The target is a DUF1652 domain-containing protein from Pseudomonas: MISTLELRHIIESAFLPLSCTCRVNPDGYLSVQIFDQPSGRVDLFVTGISTTELVSSSAICSLVSELRAELQAGRDNLHIKKPISMAS

The starting design is a 64-residue minibinder: PSPRERARRALEENRREHEARTFSPESAILQEVLLVLLAEQIEAGASADVYEHLVREFRRIAAA

Folding the sequences together gives this model.
């Protein structure tokens, strides 16, 4: 089982230069908040992530990929430019 | 050398040391994740700060 401290560090590192704060609830669920420091806006906030399945590199990489996809979609919507409907 | 070039060299060097050393299952998992993240950022052309941070985290975990 991966320590919560190291799991936090790796997820936070995945979103630099944005500020990412990960917390693990007493129940063992992870929450991820990603802030845009220049604007101060919360770009992504996800809770209820189970840490019991985060026991392999592929599981952790999949989580990061999902969070990145959600973050990118949210950032595209937060920009003034119109979003492209053909986004994958 | 550019920060991106330094990040690539550091990653390759640490990868070779990884194969030569025994790591805990936790450390091995974390290193694999960081390696994927760094490779993705190198391909995407992320900022120098991102490269240097990921390399530093990789070295920290591998040195434990």
């Amino acid at each position: 089982m991966i320590s919560t401290l190291e799991l936090r560090h790796i997820i936070e590192s995945a979103f630099l230069p944005l500020s990412c704060t990960c917390r693990v609830n007493p129940d063992g669920y992870l929450s991820v908040q990603i802030f845009d420091q220049p604007s101060g806006r919360v770009d992504l906030f996800v809770t209820g992530i189970s840490t019991t399945e985060l026991v392999s590199s592929s599981a952790i990489c999949s989580l990061v990929s999902e969070l990145r996809a959600e973050l990118q979609a949210g950032r595209d919507n937060l920009h003034i430019k119109k979003p492209i409907s053909m986004a994958s | 050398p550019s920060p991106r070039e330094r990040a690539r060299r550091a990653l390759e060097e640490n990868r070779r040391e990884h194969e030569a050393r025994t790591f805990s299952p936790e450390s091995a998992i974390l290193q694999e994740v960081l390696l994927v993240l760094l490779a993705e950022q190198i391909e995407a052309g992320a900022s120098a700060d991102v490269y240097e941070h990921l390399v530093r985290e990789f070295r920290r975990i591998a040195a434990a």

The site is a mostly helical surface with a hydrophobic middle and polar edges. From the binder's second helix, Ile29, Leu30, Val33, Leu34, Val36 and Leu37 cover a patch that includes target Ile2, Ile10, Ala14, Ile60 and Cys61. The binder's third helix runs alongside, reaching target Glu6, His9, Ser13 and Leu16.

All structures and binding outcomes here are computer predictions, not measurements. Each round mutates the best design so far, called the template.

## Round 1: I29P+L37F+L54V

Binder Ile29 rests against target Ile2, Ser56 and Ser57, Leu37 meets target Ala14, and Leu54 just grazes target Ser13. With these mutations in place, predicted binding falls sharply, and no reliable pose emerges. Proline is a natural suspect because it interrupts a helix's backbone hydrogen bonds, but its effect cannot be separated from the other two.

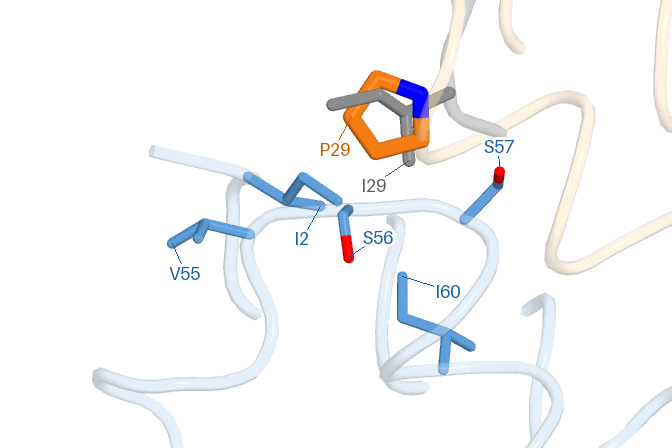
I29P overlaid on the template's pose near target Ile2, Ser56 and Ser57, with the old side chain gray, the new one orange and target residues blue. Only one of the repeated predictions is pictured each time, with dashes for its possible hydrogen bonds; the text follows the consensus of the predictions, so the two can differ.

## Round 2: E26S+I29M+R60F

Ile29 changes along with two charged binder residues. Glu26 lies against target Met1 and Ile2 and hydrogen bonds to the Ser3 backbone, while Arg60 forms a salt bridge with target Glu6 and a hydrogen bond with His9.

Modelled binding strength seems far lower than the template's, and the binder's placement is uncertain. Serine may be too short to stand in for glutamate, and phenylalanine cannot form a salt bridge.

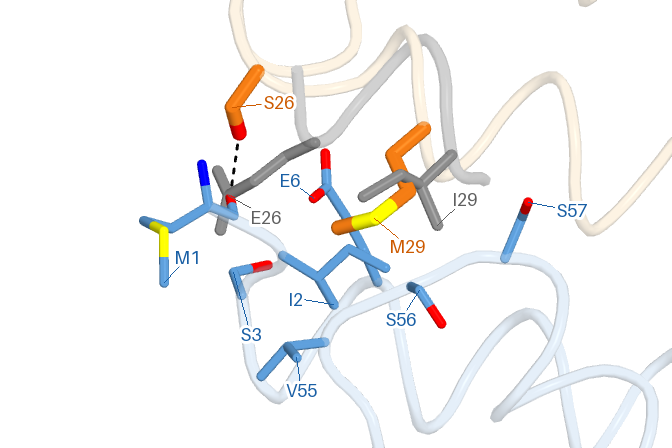
I29M and E26S beside target Met1, Ile2, Ser3, Ser56 and Ser57.

## Round 3: I29V+V33I+L34R+L54I

Binder Val33 sits centrally among target Ile10, Ser57, Ile60 and Cys61, and Leu34 also touches target Ile10. Both change here, together with Ile29 and Leu54.

The predicted verdict is strongly destabilizing for binding, with no dependable pose. Arginine brings a charge next to a hydrophobic patch, which may be costly, though even the conservative swaps could spoil a close fit.

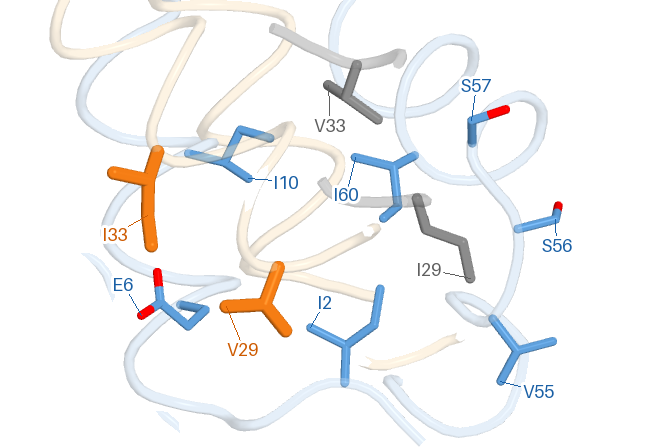
V33I and I29V overlaid on the template's pose, near target Ile2, Ile10, Ser57 and Ile60.

## Round 4: L34W

Binder Leu34, whose partner is target Ile10, now changes alone. With L34W in place, predicted binding rises, and the variant becomes the template.

Tryptophan keeps the contact with target Ile10 and extends to His9 and Ser13. Its broad ring probably helps by covering more of that helix, even though binder Leu30 loses its own contact with Ile10.

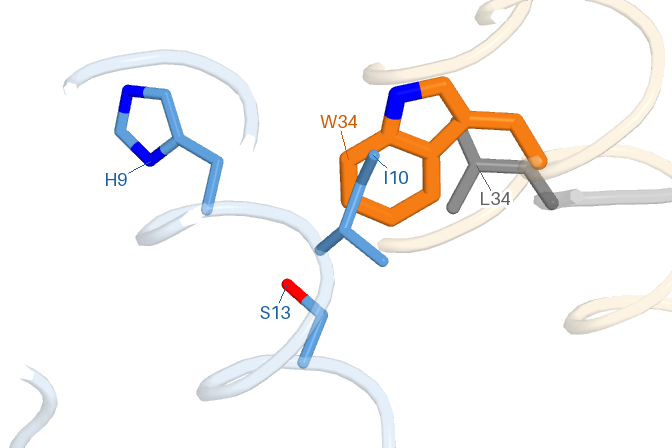
L34W with target His9, Ile10 and Ser13.

## Round 5: P3E+Q41D+H53Y+R56E

Binder His53 hydrogen bonds to target Ser13 and leans on Leu16. Binder Gln41 only brushes target Ala14, Leu16 and Arg68, while Pro3 and Arg56 have no lasting partners on the target.

Computed binding looks much weaker than the template's, and the complex has no clear arrangement. Tyrosine may be too long to preserve histidine's hydrogen bond, and the other three mutations make the binder considerably more negative.

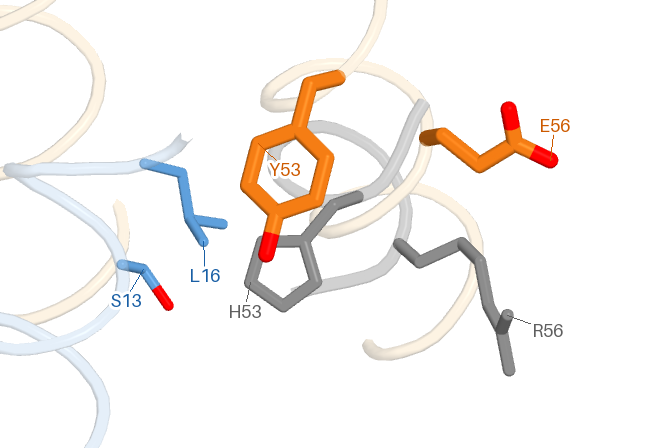
H53Y and R56E, shown with target Ser13 and Leu16.

## Round 6: E26Y+I29S+L30K+R60H

Binder Glu26, Ile29 and Leu30 all gather around target Ile2. Leu30 also touches target Glu6, the salt bridge partner of binder Arg60.

This set is predicted to destabilize binding severely, leaving no trustworthy pose. Serine and lysine likely make a poor hydrophobic cover for target Ile2, and histidine, shorter and usually neutral, is a weak substitute for arginine.

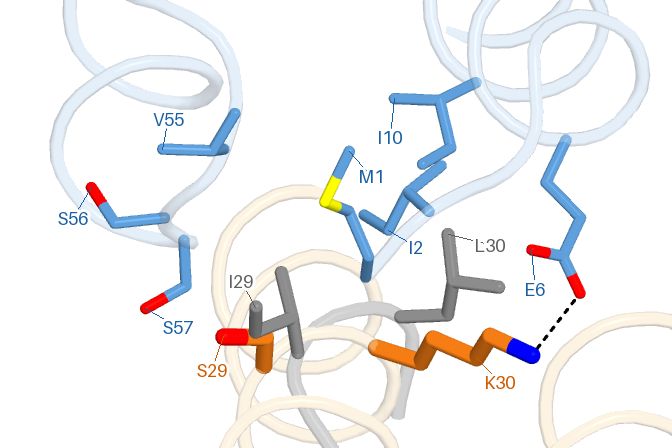
I29S and L30K near target Ile2, Glu6, Ile10 and Ser57.

## Round 7: E19R

Glu19, in the binder's first helix, makes no steady contact with the target. With E19R in place, predicted binding stays about level, so the template is kept. Arginine finds no target partner either, which may be why the charge reversal matters little here.

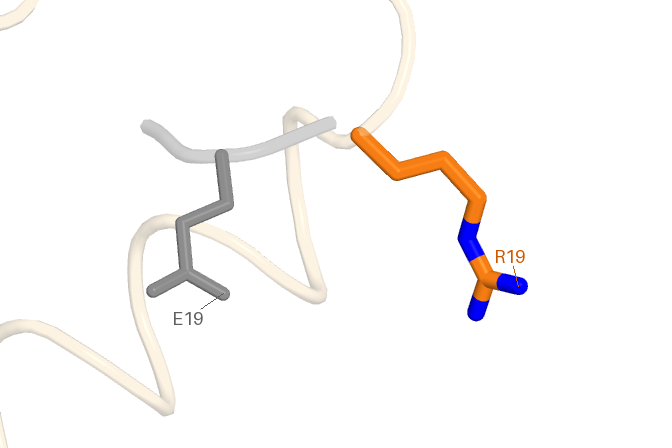
E19R with the old binder overlaid on the new pose and no target residue close enough to draw.

## Round 8: A63S

Ala63 lies near the end of the binder's third helix, off the interface. Expected binding strength for A63S seems level with the template's, and the mutation is not adopted. Serine also stays clear of the target, so its hydroxyl apparently adds little.

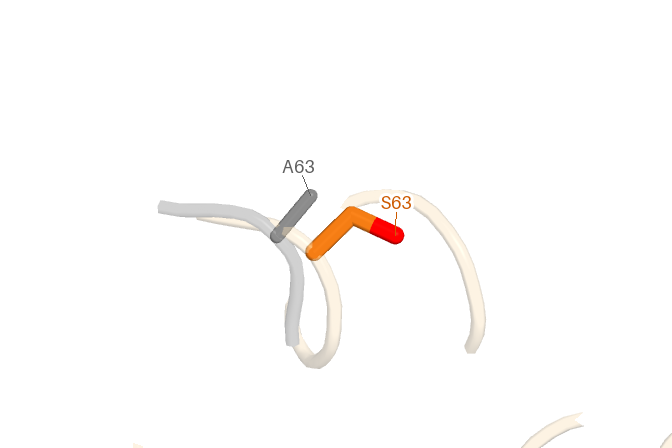
A63S, with no target residue near enough to show.

## Round 9: H18F+T22R+P25S+W34L

Binder His18 in the first helix, Thr22 in the following loop and Pro25 in the second helix all lack steady target contacts. Trp34, which covers target His9, Ile10 and Ser13, reverts to leucine. The computed verdict is stabilizing for binding, and all four mutations carry forward.

Leu34 again touches only target Ile10, and the other three stay off the interface. Binder Glu26 shifts its hydrogen bond from the backbone of target Met1 to that of Ser3, Val50 gains target Pro17, and Leu30 loses target Ile2. Since tryptophan beat leucine on its own, the gain plausibly comes from the changes around the loop, perhaps through how they seat the second helix.

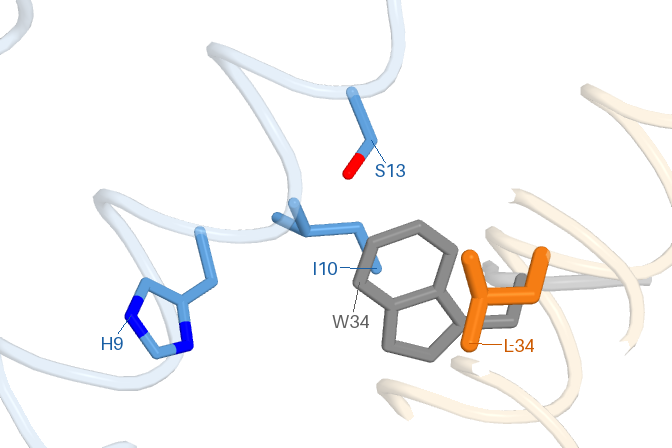
W34L with target His9, Ile10 and Ser13.

## Round 10: L54F

Leu54, in the binder's third helix, scarcely reaches target Ser13. With L54F in place, modelled binding falls, and the template stands. Phenylalanine does settle against Ser13, so the contacts do not explain the decline.

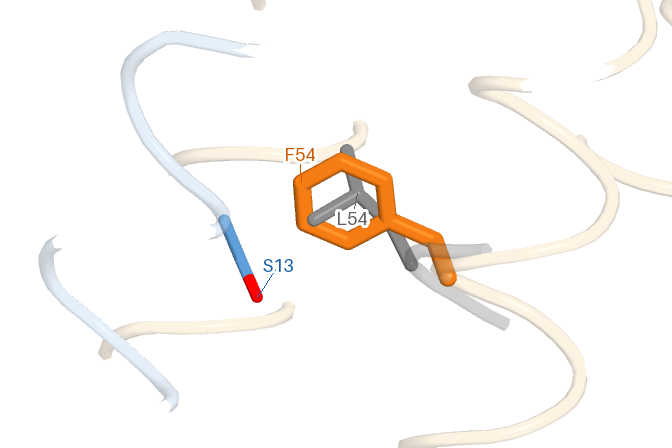
L54F beside target Ser13.

## Round 11: E19R

Binder Glu19 still has no regular target partner, but the template now carries the round 9 mutations. Predicted binding strength for E19R seems far lower than the template's, with no convincing pose.

The same mutation was neutral in round 7, so context matters. One possibility is that Arg19 repels the binder's newly added Arg22 and disturbs the loop.

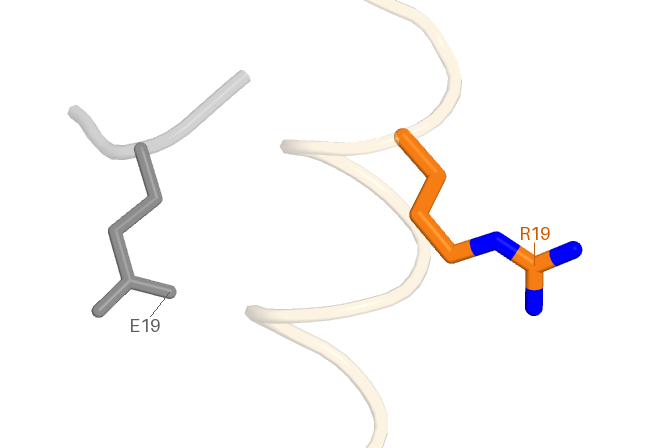
E19R overlaid on the template's pose, with no target residue within drawing range.

## Round 12: E26Q+E40Q+E57I+R60K

Binder Glu26 hydrogen bonds to target Ser3, while Glu40 and Arg60 form salt bridges with target Arg68 and Glu6, respectively. Binder Glu57 lightly touches target His9 and Ser13.

The change is predicted to be heavily destabilizing, and the binder cannot be placed with confidence. Three acidic groups vanish and arginine gives way to the shorter lysine, which may weaken several polar links at once.

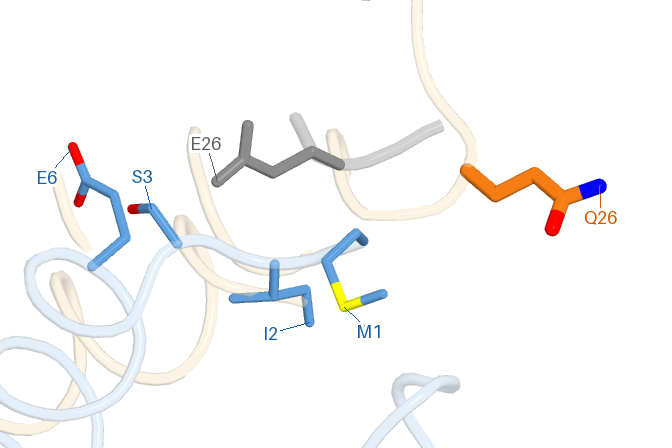
E26Q overlaid on the template's pose near target Met1, Ile2, Ser3 and Glu6.

## Round 13: P3E+E19R+A63S

Binder Pro3, Glu19 and Ala63 are all outside the interface. With the three mutations in place, computed binding drops steeply and no reliable pose remains. E19R alone does similar damage in this template, so it may account for the result.

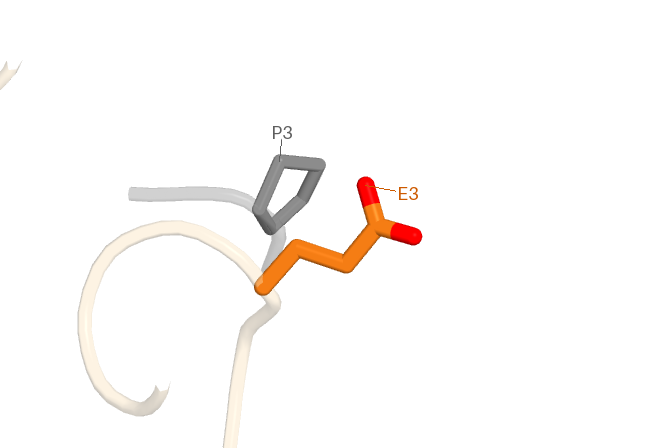
P3E overlaid on the template's pose, with no target residue close enough to appear.

## Round 14: E26Y+L30W+L37F+E40D

These mutations run along the binder's second helix. Glu26 meets target Ile2 and Ser3, Leu30 lies on target Glu6 and Ile10, Leu37 touches target Ala14, and Glu40 pairs with target Arg68.

Modelled binding appears far weaker than the template's, and the pose is unresolved. Three aromatic rings may crowd a face suited to smaller side chains, while aspartate shortens the reach toward target Arg68.

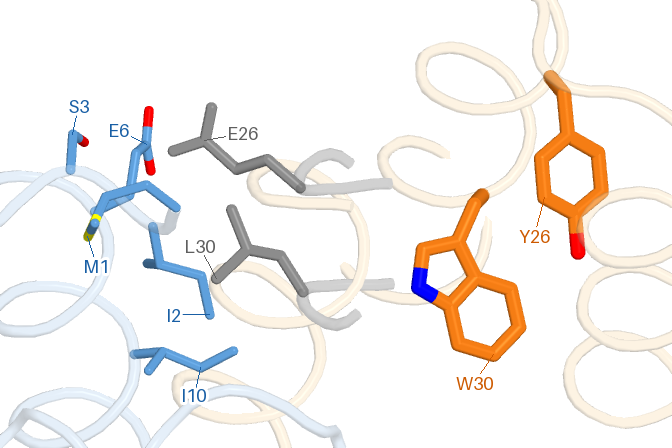
E26Y and L30W overlaid on the template's pose near target Ile2, Ser3, Glu6 and Ile10.

## Round 15: I29L+V33Y+V50M+H53Q

Binder Ile29 and Val33 both border target Ser57, with Val33 also against target Ile10, Ile60 and Cys61. On the binder's third helix, Val50 meets target Leu16 and Pro17, and His53 meets target Ser13 and Leu16.

The predicted verdict is again strongly destabilizing, without a settled pose. Tyrosine probably struggles to fit valine's enclosed spot, although any of the four mutations could contribute.

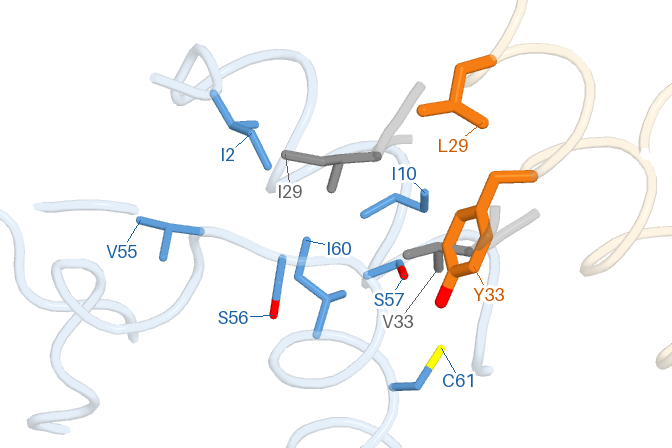
V33Y and I29L overlaid on the template's pose among target Ile2, Ile10, Ser57, Ile60 and Cys61.

## Round 16: E40D+Q41G+V50I+H53F

Binder Glu40 pairs with target Arg68, and Gln41 skims the surface nearby. Binder Val50 and His53 share target Leu16, with His53 also hydrogen bonding to target Ser13.

With this set in place, expected binding plunges, and no pose is dependable. Phenylalanine cannot make histidine's hydrogen bond, and glycine may loosen the second helix.

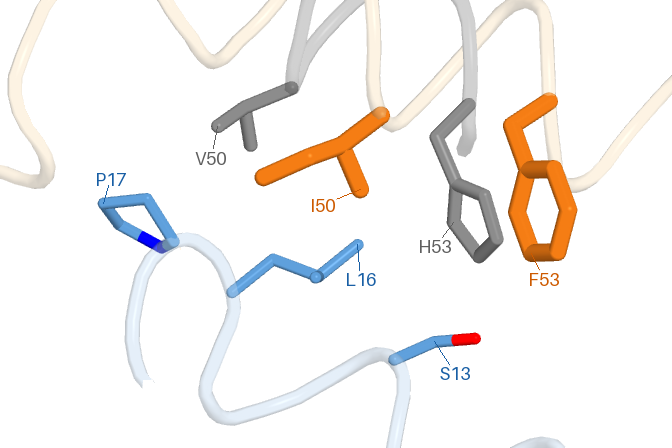
H53F and V50I overlaid on the template's pose near target Ser13, Leu16 and Pro17.

## Round 17: Q31L+D49E+L54F

Binder Gln31 and Asp49, in the second and third helices, have no steady target contacts, and Leu54 only grazes target Ser13. Predicted binding strength seems higher than the template's, so all three mutations are kept.

Phe54 rests on target Ser13, binder Glu57 now touches and hydrogen bonds to target His9, and Val50 loses target Pro17. Leu31 and Glu49 remain off the interface. Because L54F alone was unfavorable, one or both of these companions likely make the difference, perhaps by adjusting how the binder's helices sit together.

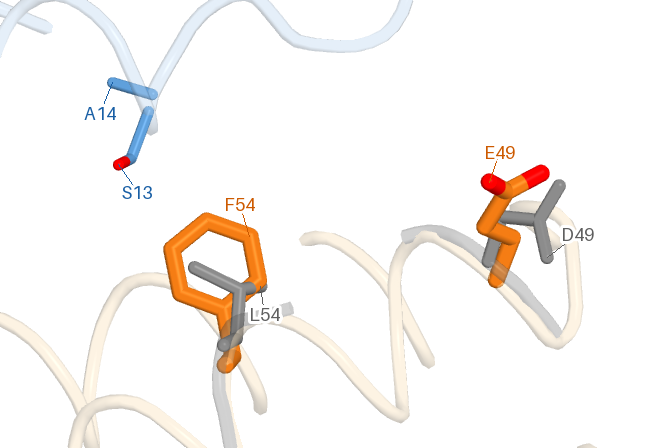
L54F and D49E, shown with target Ser13 and Ala14.

## The resulting design

The best design overall comes from round 17 and is predicted to bind far better than the start. It carries H18F+T22R+P25S+Q31L+D49E+L54F, and of these six positions only 54 steadily touches the target.

Its sequence is: PSPRERARRALEENRREFEARRFSSESAILLEVLLVLLAEQIEAGASAEVYEHFVREFRRIAAA

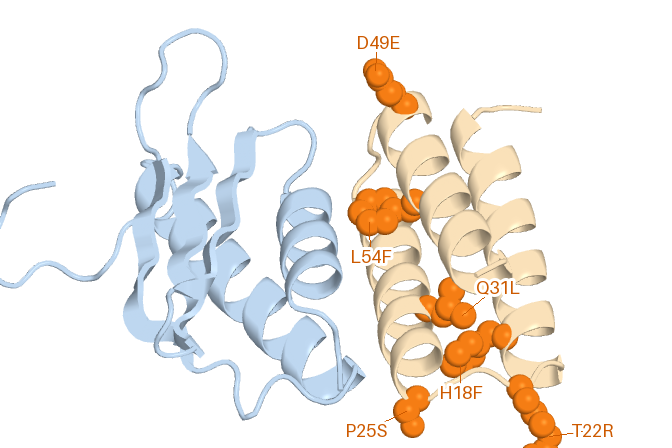
The final complex, with the target pale blue, the binder pale orange and side chains that differ from the start as orange spheres.

## What this target wants

The predictions favor an aliphatic stripe on the binder's second helix: Ile29 against target Ile2, a compact Val33 among target Ile10, Ile60 and Cys61, and Leu30, Leu34, Val36 and Leu37 around them. Position 34 also accepts tryptophan. On the third helix, Val50 covers target Leu16, while Phe54 on target Ser13 is favored only alongside Q31L+D49E.

Around that core, the favored designs keep polar partners: binder Glu26 for target Ser3, Glu32 for Ser57, His53 for Ser13 and Arg60 for Glu6. The final design adds binder Glu57 for target His9. It retains Glu40, though the salt bridge to target Arg68 is not among its steady contacts.

The predictions argue against putting proline, charges or several bulky rings into the stripe, and against stripping the polar edges, although that evidence comes from combined mutations. Positions off the interface deserve care too. They figure in two of the three predicted gains, yet E19R is neutral in one template and very costly in another, so each mutation is best judged in the design that will carry it.